The surface that this binder covers on its target, a DUF6471 domain-containing protein from Pseudomonadota, is built from helices and loops, with leucines and tyrosines lying among lysines and arginines. Every structure and every change in binding described here is computed, not measured.

The target: MALDLEEWQKGASKMLKAELLDNDCSYKELSRKLERIGVKYDYRALANRINRGTFSAAFLLQCLVALGVRRLDVPEALIYHFKEQQ

The starting design, an 85-residue minibinder: EEELEEELEEFLEELEGDEELGEEAVEVVKEIKEFAEVFSKETVLKYIKFLMDDYKEMIEEEPTEEVIFMFKVLKKIYEALKKMQ

At the outset, binder F35, V38 and F39 gather around target K14, while the binder's third helix runs past target L21, Y27 and K28. Each mutant is made from the best design so far, the baseline, and compared with it. Mutated positions always belong to the binder.

Q: Is binding lost with F to L at position 50?

A: Yes, predicted binding declines sharply. The ring, on the third helix, rests against target L20, L21, S26 and Y27. The leucine mutant cannot be placed reliably, perhaps because this design depends on that broad contact.

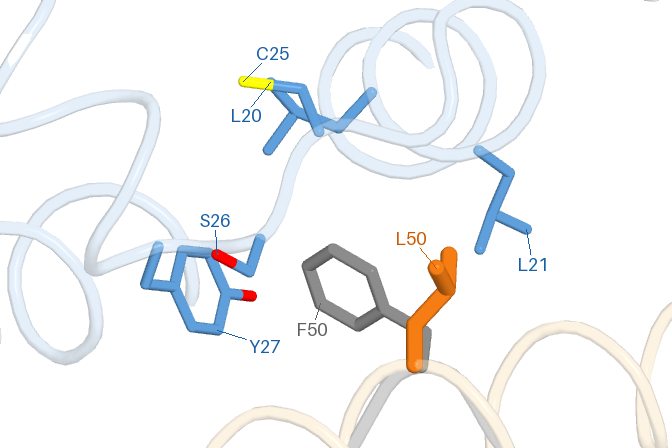
F to L at position 50, overlaid on the earlier pose near target L20, L21 and Y27, with the old side chain gray, the new one orange and target residues blue. Here and below, any dashes link polar atoms that lie close in one sampled model; the discussion ignores those that don't recur across predictions.

Q: Does F to Y at position 35 help binding, hinder it, or neither?

A: It is predicted to hinder it badly. This second-helix ring lies against target K14, K17 and L21. Tyrosine leaves the docking uncertain; its hydroxyl may lack room or a polar partner.

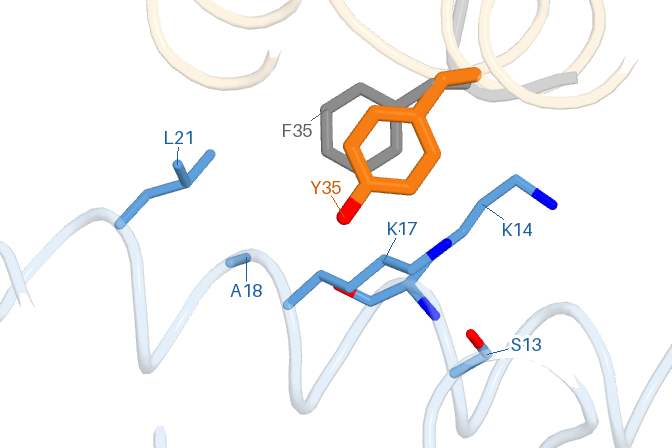
F to Y at position 35, overlaid on the earlier pose beside target K14, K17 and L21.

Q: Is F to N at position 35 an improvement or a regression?

A: A large predicted regression, again without a dependable pose. Small, polar asparagine is a poor cover for the target's leucine and lysine stems. Both substitutions suggest a site that prefers a wholly nonpolar ring.

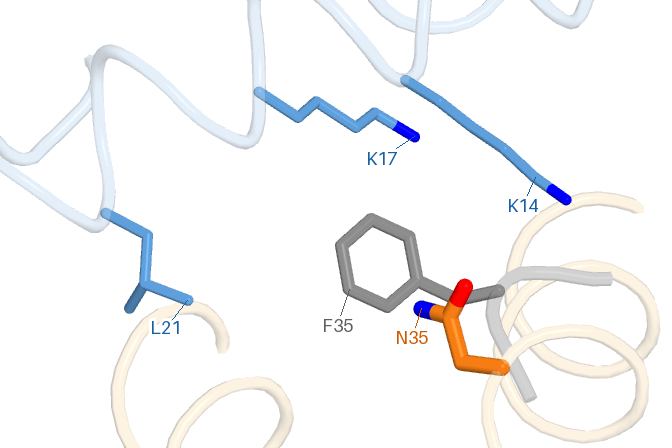
F to N at position 35, with target K14, K17 and L21.

Q: After F to L at position 39, how well does the binder bind?

A: Far less well, the prediction says. This loop phenylalanine touches target K14, P75 and A77, and with leucine no convincing arrangement emerges. A flat ring probably suits the proline and its neighbours better than a smaller, branched chain.

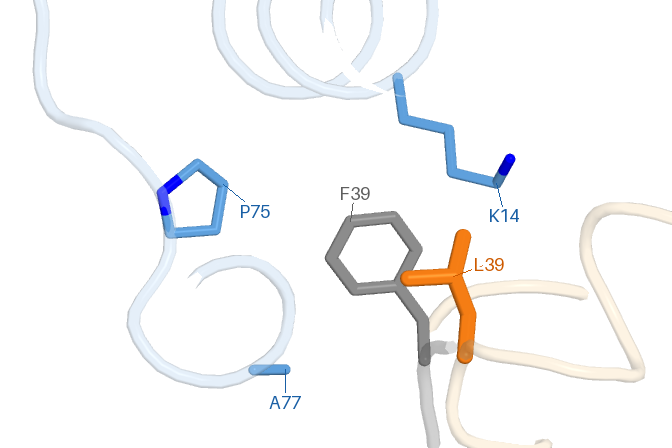
F to L at position 39, overlaid on the earlier pose near target K14, P75 and A77.

Q: Does binding decline with M to E at position 58?

A: No, predicted binding improves. Methionine, on the third helix, merely leans on target Y43 and R44. Glutamate keeps touching Y43, hydrogen-bonds to it and forms a salt bridge with R44, so an acid seems better matched to this polar, positive patch. Nearby, binder D54 gains hydrogen bonds to target S26 and the Y27 backbone, and binder E57 pairs with target R32. This becomes the baseline.

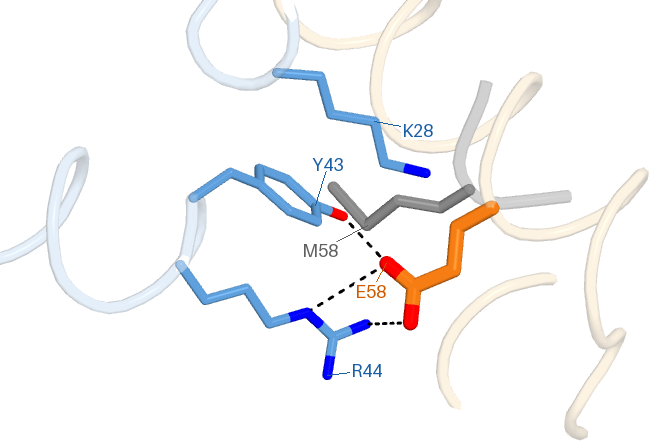
M to E at position 58, with target K28, Y43 and R44.

Q: What is the verdict on F to L at position 50, now with E58 in place?

A: A help, as modelled, and it is carried forward. The ring spans target L20, L21, C25, S26 and Y27, whereas leucine touches only S26. Binder E58 gains a salt bridge with target K28, while binder E34 and V38 give up some contacts. These changes do not clearly explain the gain. Perhaps the new polar anchors make the ring dispensable; the same mutation can fare differently in another background.

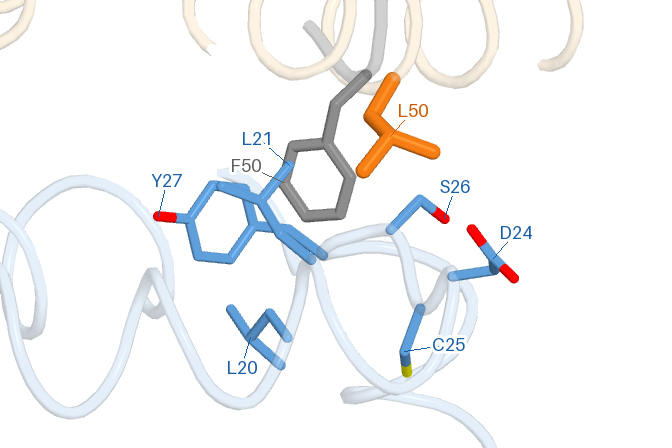
F to L at position 50, with target L20, L21, C25, S26 and Y27.

Q: Does D to N at position 54 improve on the baseline or fall behind it?

A: It falls far behind in predicted binding. This third-helix aspartate hydrogen-bonds to target S26 and the backbone of Y27 and K28. Asparagine yields no trustworthy pose. It removes the charge and swaps an acceptor oxygen for a donor group, probably a poor match for backbone NH groups.

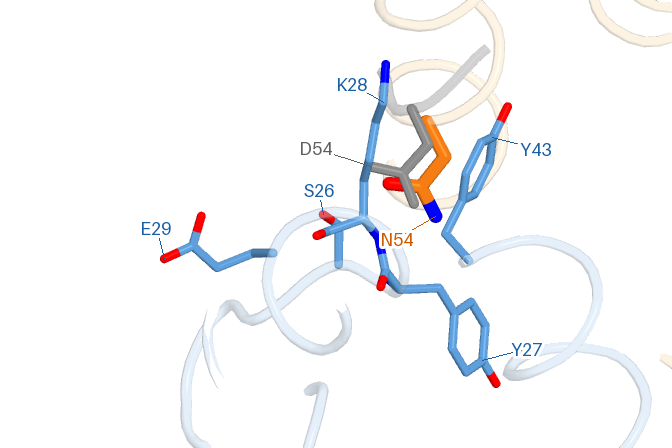
D to N at position 54, overlaid on the earlier pose beside target S26, Y27 and K28.

Q: How well does the binder bind with K to R at position 46 plus D to N at position 54?

A: Much less well, by prediction. Arginine keeps the lysine's hydrogen bond to the target L21 backbone but loses its other contact with L21 and its salt bridge to target D24. Asparagine keeps the bond to the target K28 backbone, dropping those to S26 and Y27. The effect of arginine alone is unknown.

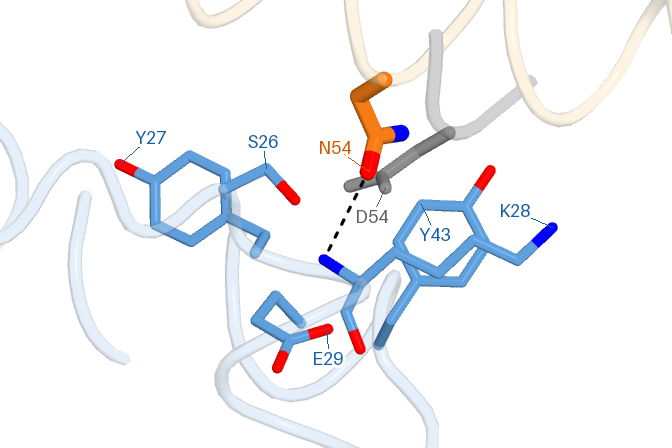
D to N at position 54, with target S26, Y27, K28 and Y43.

Q: Is binding lost with E to D at position 57?

A: Yes, the computed decline is steep. This third-helix glutamate lies along target K28 and pairs with R32, and the aspartate mutant has no settled placement. The charge is unchanged, so shorter reach may matter in this baseline.

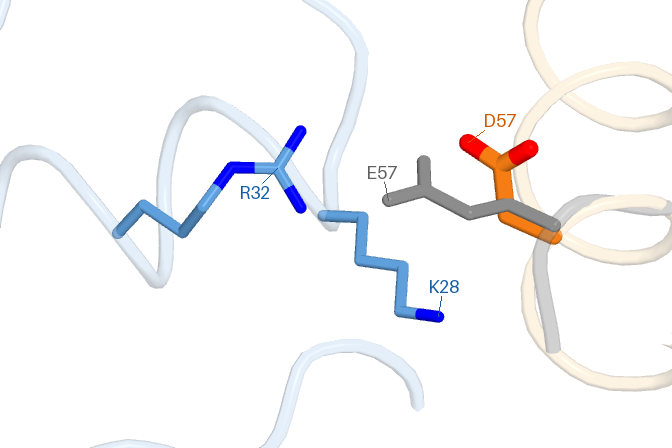
E to D at position 57, overlaid on the earlier pose near target K28 and R32.

Q: Is Y to F at position 47 a help, a hindrance, or neither?

A: A predicted hindrance. Both rings touch target K17 and L21 from the third helix, but phenylalanine loses the hydrogen bond and contact with target Y27. Binder V38 and F39 also slip off target K14. The hydroxyl may help hold the binder in register.

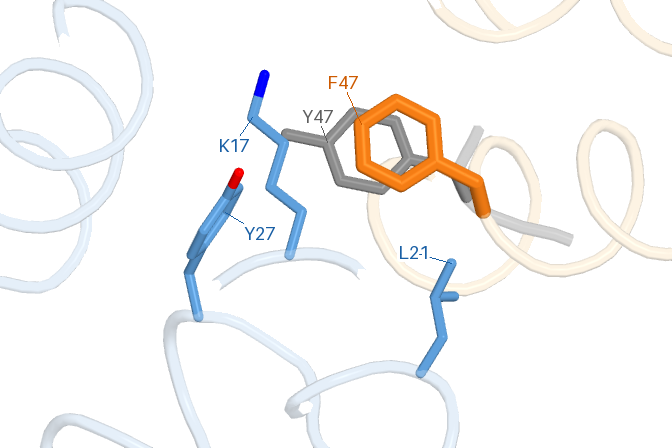
Y to F at position 47, with target K17, L21 and Y27.

Q: Is E to D at position 61 a step forward or back?

A: A step back for modelled binding. Glutamate forms a salt bridge with target K28, while aspartate, presumably too short, makes no lasting contact.

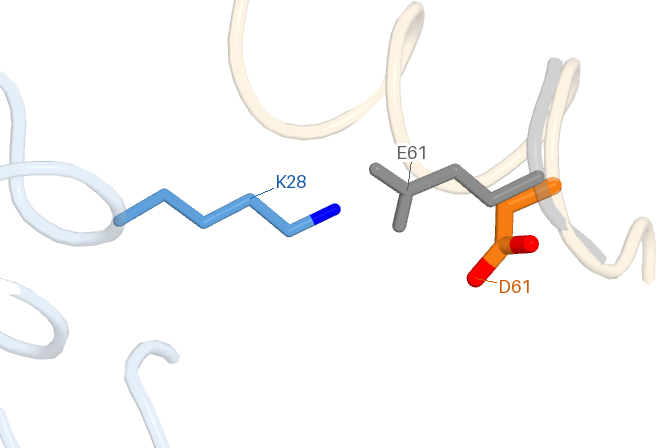
E to D at position 61, with target K28.

Q: After E to H at position 61, how well does the binder bind?

A: Far less well, we expect, and its placement becomes uncertain. Histidine offers no negative charge to target K28. With the aspartate result, this suggests that both charge and length count here.

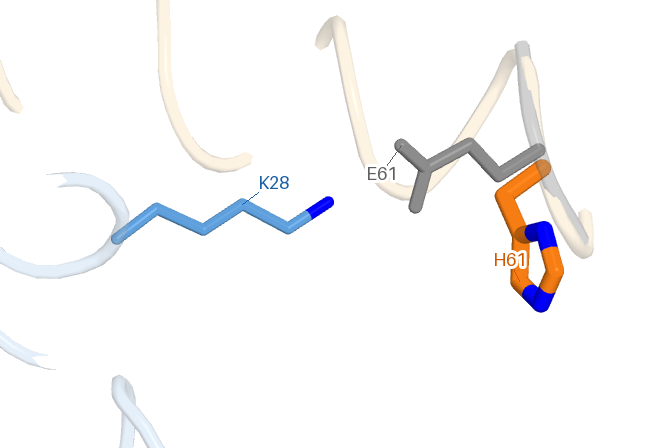
E to H at position 61, overlaid on the earlier pose near target K28.

Q: Does binding suffer with D to R at position 53?

A: No, it is predicted to strengthen. Aspartate has no stable partner here on the third helix. Arginine forms salt bridges with target D24 and E29 and hydrogen-bonds to the D24 backbone, plausibly because a long cation suits this acidic spot. Binder L50 gains target L21 and C25, although binder K46 lets go of target L21 and D24. This is the new baseline.

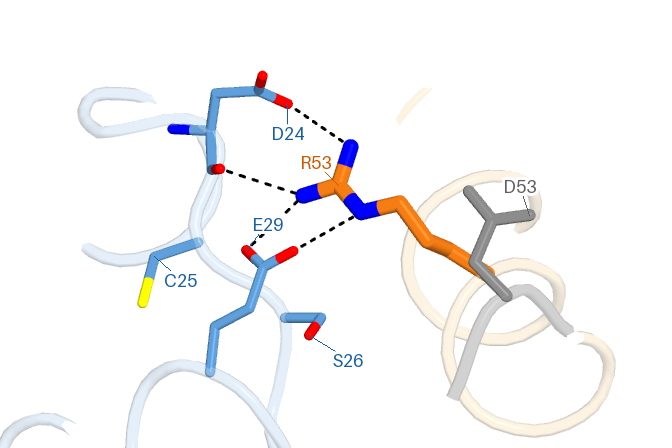
D to R at position 53, with target D24 and E29.

Q: What is the verdict on E to N at position 31 together with V to Y at position 67?

A: A predicted help, and both are kept. On the second helix, asparagine retains the contact with target N51 but gives up glutamate's salt bridge to K17. On the fourth, valine only grazes target R44, whereas the longer tyrosine hydrogen-bonds to it. Binder E37 and E57 gain salt bridges with target K14 and K28, respectively. Neither mutation can be credited alone.

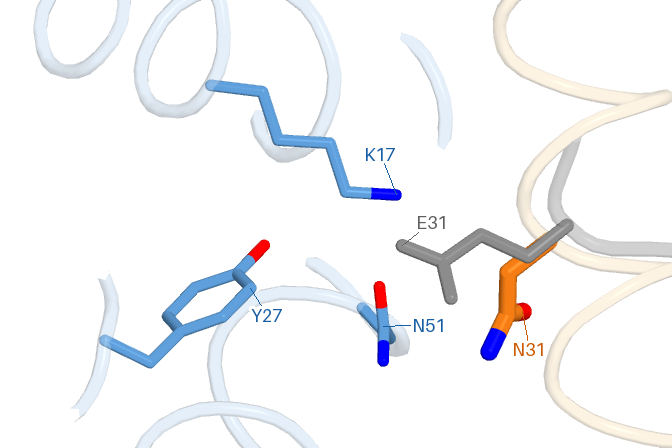
E to N at position 31, with target K17, Y27 and N51.

Q: Is E to K at position 23 with D to N at position 54 an improvement or a regression?

A: A regression in the prediction. Neither residue at position 23 holds a contact with the target. Asparagine hydrogen-bonds to target S26 and the K28 backbone but loses the Y27 backbone, and binder E57 loses its salt bridge to K28. That fits the earlier asparagine mutants, though the lysine may contribute.

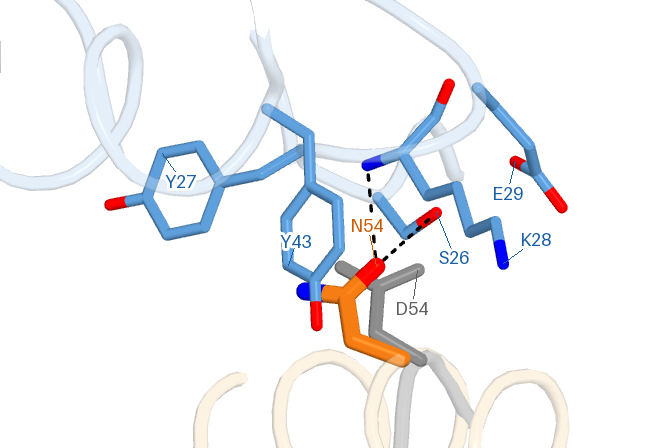
D to N at position 54, with target S26, Y27, K28 and Y43.

Q: How does the binder fare after N to R at position 31 and E to F at position 58?

A: Its predicted binding is far weaker, with no credible pose. Phenylalanine cannot reproduce glutamate's salt bridge to target K28 or hydrogen bond to Y43. Arginine, replacing a contact with target N51, may bring positive charge near K17. Either or both could be responsible.

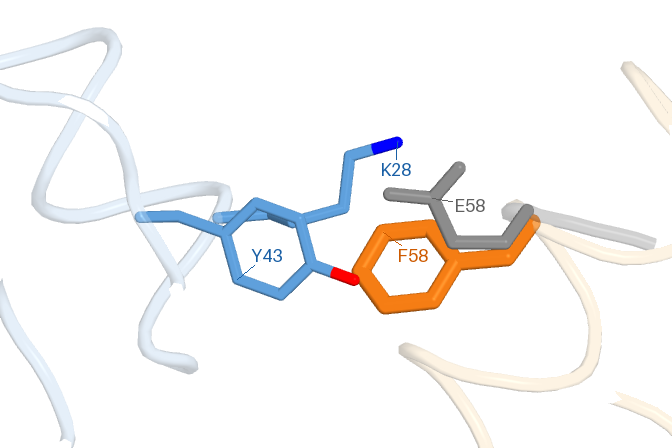
E to F at position 58, overlaid on the earlier pose near target K28 and Y43.

Q: Is binding lost with E to D at position 57 in the present baseline?

A: No, predicted binding is about the same. Aspartate keeps glutamate's salt bridges to target K28 and R32. The anchors added since the earlier attempt may hold the helix close enough for a shorter acid. The baseline keeps glutamate.

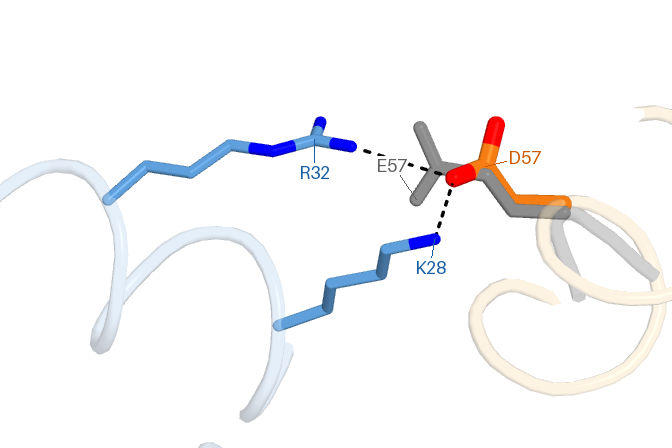
E to D at position 57, with target K28 and R32.

The best design overall carries N31, L50, R53, E58 and Y67. Its modelled interface is confident, and its predicted binding is far better than the starting design's.

Its sequence: EEELEEELEEFLEELEGDEELGEEAVEVVKNIKEFAEVFSKETVLKYIKLLMRDYKEEIEEEPTEEYIFMFKVLKKIYEALKKMQ

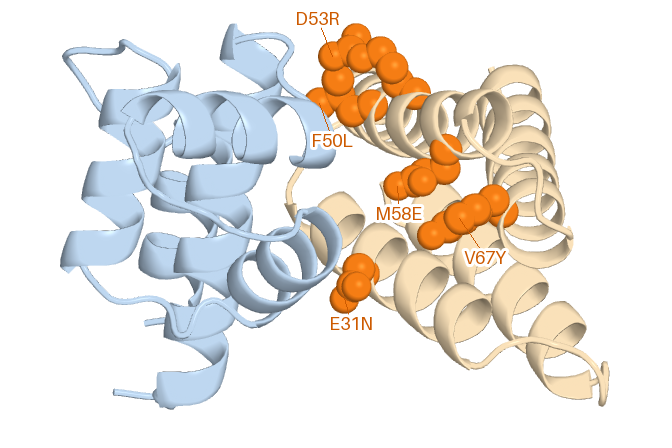
The final complex, with the target pale blue, the binder pale orange and the side chains that differ from the start as orange spheres.

What does this target want? The predictions favor phenylalanines at binder positions 35 and 39, covering target K14, L21 and P75, and tyrosine at 47, bonding to target Y27. They favor an acidic face on the third helix toward target S26, K28, R32 and Y43: aspartate at 54, glutamate at 58 and 61, and an acid at 57, where glutamate is the safer choice. Arginine at 53 complements target D24 and E29. Leucine at 50 is favored only once E58 is present, and N31 and Y67 are supported only as a pair.

The predictions argue against adding polarity at 35, shrinking the ring at 39, removing the hydroxyl at 47, neutralizing 54, and shortening or neutralizing the acid at 61.